# Fitting a nanobody to a bacterial mRNA interferase

This site on a bacterial mRNA interferase posed a mixed chemical problem. Its strands exposed nonpolar side chains, while the neighbouring loops presented lysines, a glutamate and backbone groups. A binder had to cover the greasy surface while compensating the polar atoms for any water it displaced.

Target sequence: MVILQGDIYWLHLSEPKGSEPGYSHPVVIISNDSFNISNINTVSVVLLTSNQKWANIIGNVRLLKGEGNLPKSCIANITQITTINKSELGEKIGKLSNSKIEEIIAGINFYIKRRII

Starting nanobody: QVQLQESGGGLVQPGGSLRLSCAASGTTLSNRVVGWYRQAPGKERELVASIDDDGSIWYAESVEGRFTISRDNVKNTLYLQMNSLKPEDTAMYYCRDYNRNSWGQGTQVTVSS

This is the structural model for those sequences.
Amino acid sequence: MVILQGDIYWLHLSEPKGSEPGYSHPVVIISNDSFNISNINTVSVVLLTSNQKWANIIGNVRLLKGEGNLPKSCIANITQITTINKSELGEKIGKLSNSKIEEIIAGINFYIKRRII
Amino acid sequence: QVQLQESGGGLVQPGGSLRLSCAASGTTLSNRVVGWYRQAPGKERELVASIDDDGSIWYAESVEGRFTISRDNVKNTLYLQMNSLKPEDTAMYYCRDYNRNSWGQGTQVTVSS
Repeated sequence: MVILQGDIYWLHLSEPKGSEPGYSHPVVIISNDSFNISNINTVSVVLLTSNQKWANIIGNVRLLKGEGNLPKSCIANITQITTINKSELGEKIGKLSNSKIEEIIAGINFYIKRRII
Repeated sequence: QVQLQESGGGLVQPGGSLRLSCAASGTTLSNRVVGWYRQAPGKERELVASIDDDGSIWYAESVEGRFTISRDNVKNTLYLQMNSLKPEDTAMYYCRDYNRNSWGQGTQVTVSS
């Protein structure tokens, strides 16, 4: 399985409280391909949320229905960067355009860039 | 156990129509984001149509105006009405609940003269 930056995967989650089994949550691979194709067991991702209240956080990126085969508009939440084992990824959903990947990386850089006030 | 069962595929001539069904068990489809995907031989799976949890509908450009997605919450079934079929629509068609790790086995649609 080849995991590349900008790919969207289902991340399989444990059952929420009292809910049906088998929940999945979409994530975007943000680690670069030099690390992704290596023997390192992990990748870094950002969560995609359909909750529109996150749309106004500076640096977050809106993804439209149909982008990357997403069936609903989502927000790439650049404040929720998570490192996971490659084995935790489910099936690939799709892939973002290069321009969307660049927007997400720029949002992450804005978030982590040191600011002196 | 969540299961999705697609049906309604078959062989049809160009310009023909088919109606695909996806019956769900072990979950409900109401108020969920659901969609139809297709995979032609040698190609990656692509989203064809979706209904989100507020009822908003999306279609891929290649099928807009020809395909209609719908959901029957009483029967717990998702539909895809396919009209004016073209050879390019030949693929295995799958339904999926967006937030579930649930694919059906798929139903084959073949459009050939």

Every structure and binding effect described here was predicted by computation, not measured. A script chose the mutations and applied them to the baseline, meaning the best design so far.

## CDR3 and the target's strands

Y98->N, in CDR3, sharply reduced predicted binding. The tyrosine had rested against target W10, P26 and P71, and the variant could not be placed reliably. A small amide was probably a poor substitute for a ring on this nonpolar patch.

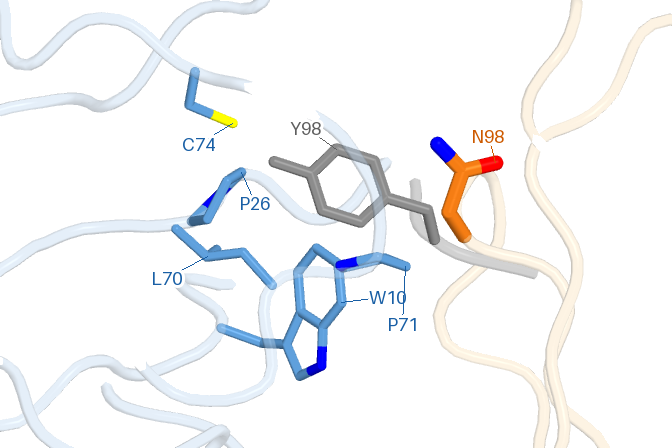
Y98->N near target W10, P26 and P71, with the old side chain gray, the new one orange and target residues blue. Each close-up shows one of several predicted models, with close polar atoms joined by dashes; only those that persist from model to model count as bonds in the text.

With N99->I, next along the loop, computed binding went down. Binder N99 had shared a backbone hydrogen bond with target S24, but the variant had no dependable pose. Isoleucine retains those backbone atoms, so its branched side chain may have disturbed the loop's shape.

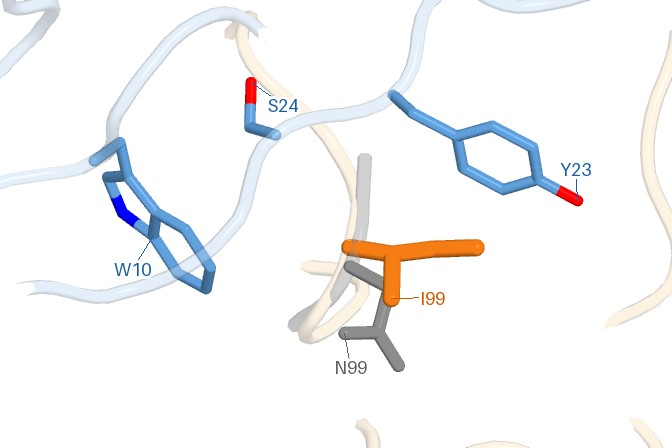
N99->I beside target W10, Y23 and S24.

## The CDRs across loops and strands

Pairing V33->T in CDR1 with W58->Y in CDR2 improved the modelled interface. T33 kept valine's contacts with target P71 and K72 and added a hydrogen bond to K72, which binder Y98 now also touched. Y58 covered target K65 and G66 as tryptophan had. The new hydroxyl at 33 may have helped, but neither mutation was tested alone. Both entered the baseline.

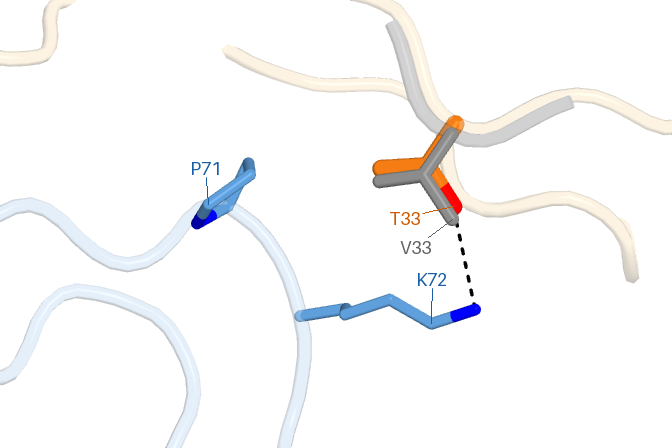
V33->T beside target P71 and K72.

The variant carrying T27->G and N99->G came out behind in the prediction. CDR1 position 27 had no persistent target contact in either baseline or variant. G99 kept the backbone pairing with target S24 but lost further hydrogen bonding there, along with contact with target Y23. Either glycine may also have loosened its loop.

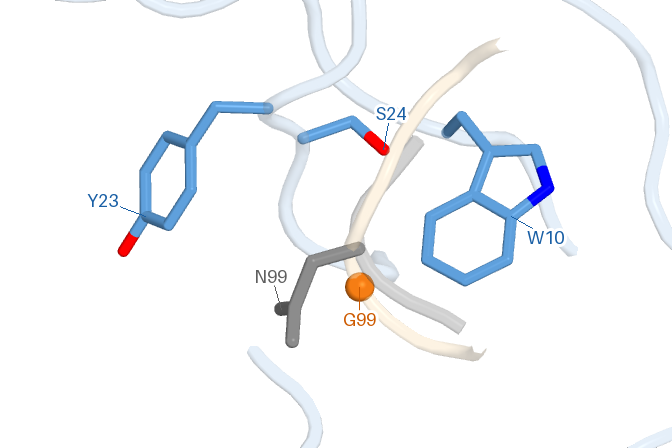
N99->G with target W10, Y23 and S24.

After D53->I and I57->V in CDR2, predicted affinity decreased steeply. D53 had formed a salt bridge with target K72, whereas I57 had only grazed target K65. No reliable pose emerged. Losing the charge pair seemed the likelier cause, although the mutations were not separated.

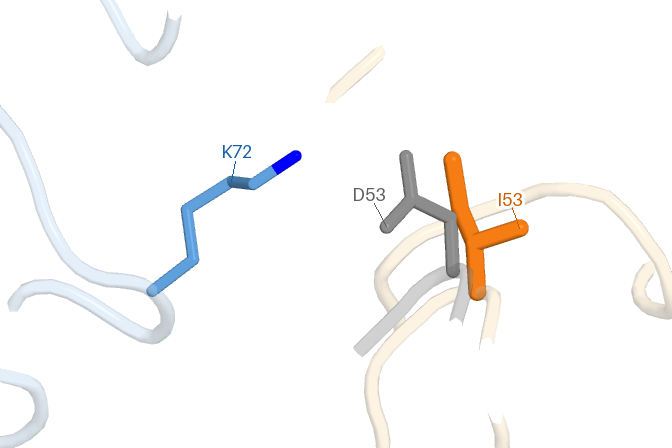
D53->I near target K72, with the variant laid onto the earlier design's pose.

Y98->W and N101->R together improved predicted binding and were carried forward. The larger ring kept target W10, P26, P71 and K72 and reached L70 and I93, plausibly filling the nonpolar patch more completely. Position 101 traded a backbone hydrogen bond with target G22 for packing and hydrogen bonding with target H12. Elsewhere, binder S56 gained a hydrogen bond to target K65, and binder N99 lost its backbone pairing with target S24. The gain could not be assigned to either mutation alone.

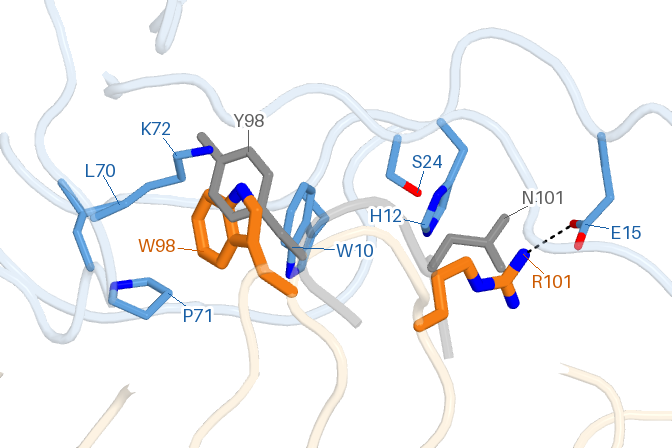
Y98->W and N101->R among target W10, H12, L70, P71 and K72.

## CDR2 and the target's lysine-bearing loop

S50->N sent computed binding far down. Both serine and asparagine touched target P71 and hydrogen-bonded to its backbone, so the contacts did not explain the result. Space there may have suited only a very small side chain.

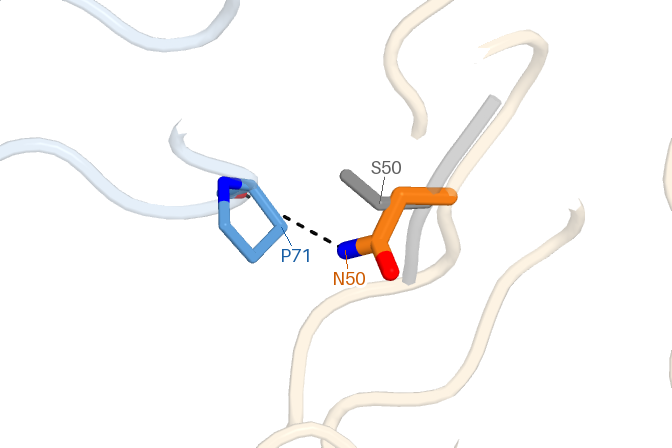
S50->N next to target P71.

With Y58->P, the modelled interface deteriorated badly. The tyrosine had lain across target K65 and G66, and the variant's placement was uncertain. Proline removed the aromatic surface and may also have distorted the binder's backbone.

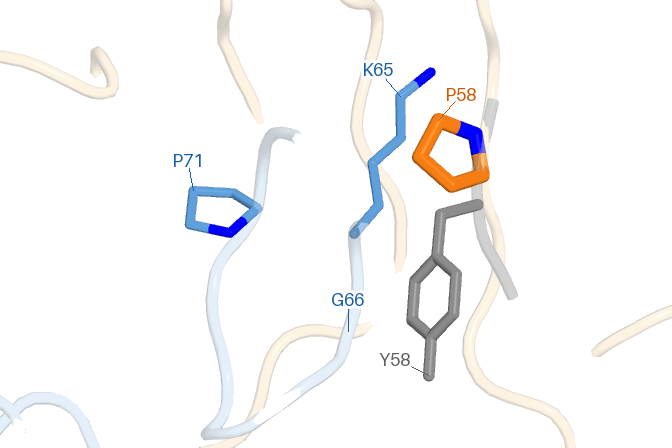
Y58->P near target K65, G66 and P71.

S56->E increased predicted affinity and joined the baseline. A hydrogen bond to target K65 became a salt bridge, suggesting that this lysine favored a charged partner. The gain came even though binder D52 lost its packing against target K65 and K72 and its salt bridge with K72.

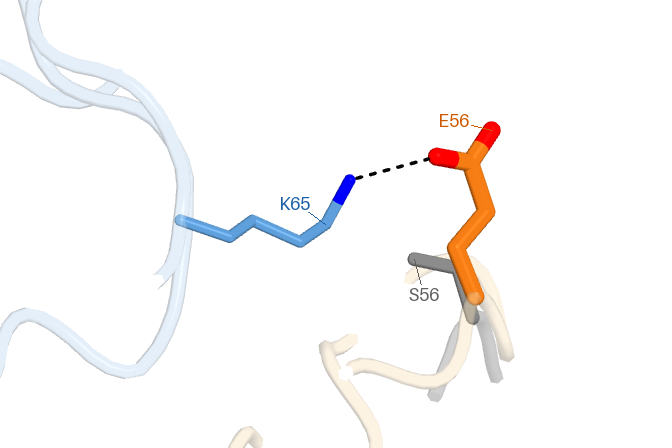
S56->E beside target K65.

## Around target P71, K72 and H12

Combining S50->R with R101->F greatly reduced predicted binding. In the baseline, S50 had hydrogen-bonded to the backbone of target P71, and R101 to target H12. The variant gave no trustworthy pose. Arginine may have crowded position 50, and phenylalanine lacks polar side-chain groups, so either could have contributed.

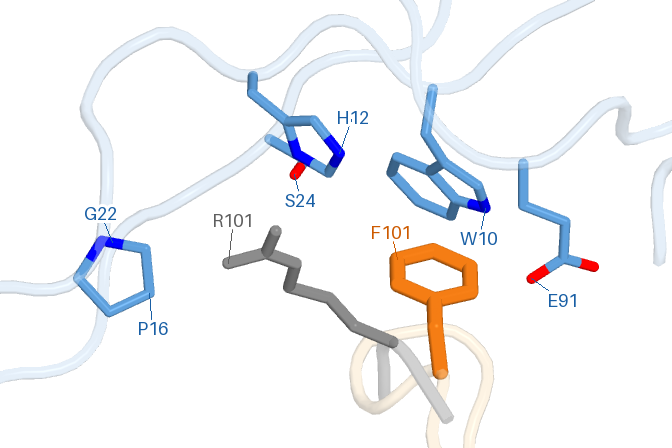
R101->F near target W10, H12 and S24, overlaid on the earlier design's pose.

D53->E with N99->F came out far behind in the prediction. E53 preserved the salt bridge to target K72, while position 99 went from brushing target W10 to brushing G22. These small contact changes did not account for so large a loss.

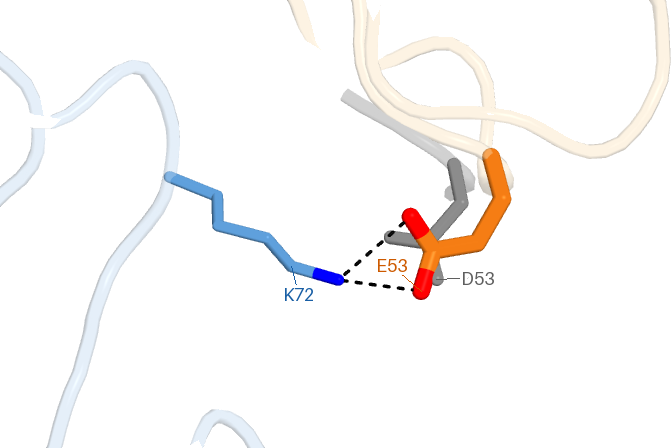
D53->E beside target K72.

When T33->Y accompanied S50->T, computed binding dropped heavily. T33 had sat against target P71 and K72, with S50 also meeting P71, and the variant could not be positioned with confidence. Both mutations added bulk around the same proline, perhaps more than would fit.

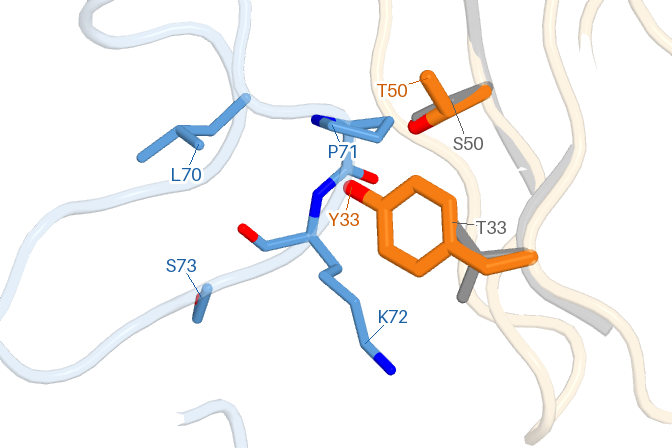
T33->Y and S50->T near target P71 and K72, laid onto the earlier design's pose.

## Target K65 and its surroundings

Y58->D strongly decreased predicted affinity. It removed the ring that had covered target K65 and G66, and no convincing pose remained. Although an acid can pair with lysine, this position apparently needed a broad packing surface more than a charge.

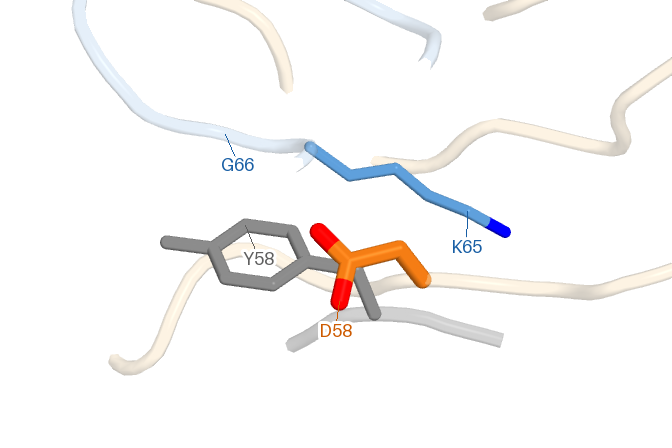
Y58->D with target K65 and G66.

T33->N plus Y58->R made the modelled interface deteriorate severely. T33 had contacted target P71 and K72, and Y58 target K65 and G66, but the variant's contacts could not be established. Arginine might have been repelled by K65, and asparagine might have fitted less snugly than threonine.

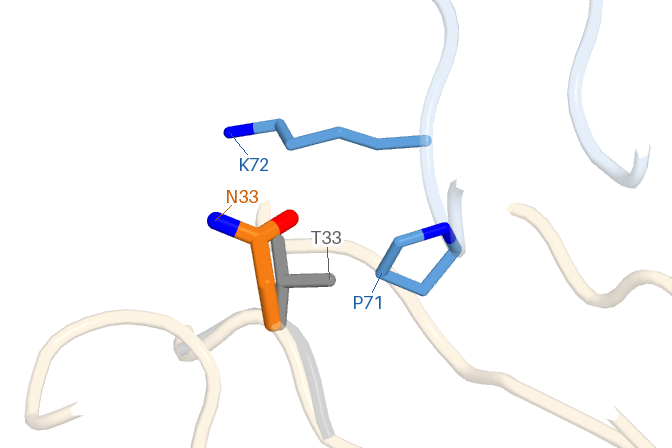
T33->N near target P71 and K72, superimposed on the earlier design's pose.

Following E56->Y, predicted binding was much reduced. The salt bridge to target K65 gave way to a glancing touch. New contacts from binder D52 to target K65 and from binder R101 to target S24 did not compensate. Since serine had hydrogen-bonded here and glutamate had paired charges, a polar link to the lysine appeared to matter.

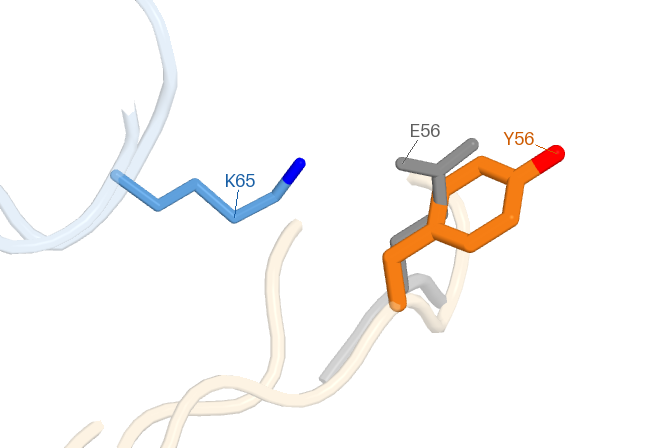
E56->Y beside target K65.

## The base of CDR3

R96->Y raised computed binding and was kept. Position 96 exchanged a salt bridge with target E91 for a hydrogen bond to target W10, while framework R45 took up a salt bridge with E91. Binder R101 lost its hydrogen bond to target H12 but settled against W10 and S24. The benefit may have come from engaging W10 more fully while E91 stayed paired.

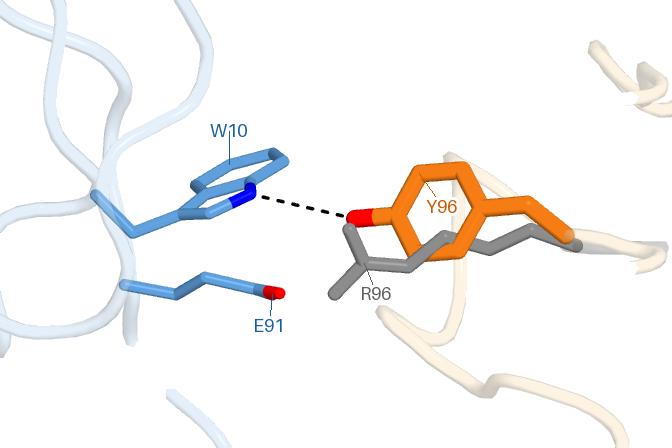
R96->Y with target W10 and E91.

## The whole interface

The best design combined V33->T, S56->E, W58->Y, R96->Y, Y98->W and N101->R. It came out far ahead of the start in the prediction, with a confidently modelled interface.

Final sequence: QVQLQESGGGLVQPGGSLRLSCAASGTTLSNRTVGWYRQAPGKERELVASIDDDGEIYYAESVEGRFTISRDNVKNTLYLQMNSLKPEDTAMYYCYDWNRRSWGQGTQVTVSS

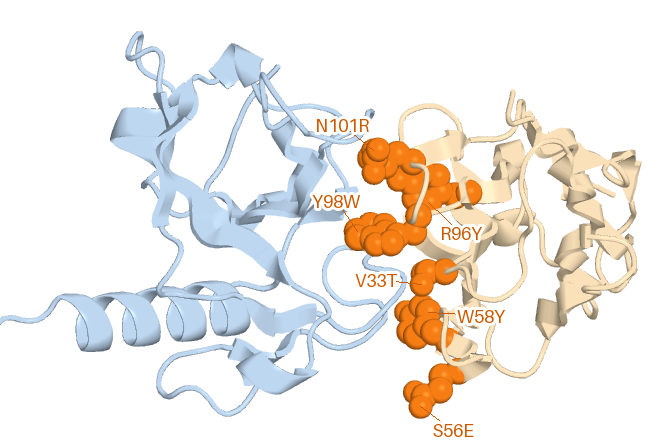
The final complex, with the target pale blue, the binder pale orange and side chains that differ from the start as orange spheres.

The predictions favored a large aromatic at binder position 98 over target W10, P26, L70, P71 and I93, with binder Y96 and R101 also engaging W10. They favored acids facing the lysines, with binder D52 and E56 at target K65 and binder D53 at target K72. An aromatic ring at 58 covered target K65 and G66, while compact T33 and S50 met target P71. The framework contributed too, though it was never varied: its Y37, R45 and L47 met target N69, its R45 and W103 met E91, and its E44 met K92.

The predictions disfavored removing the aromatic ring at 58 or 98, enlarging S50, or replacing the acid at 56 with tyrosine. Every variant that altered binder D53 or N99 also fell behind, although most carried a second mutation that could have shared the blame.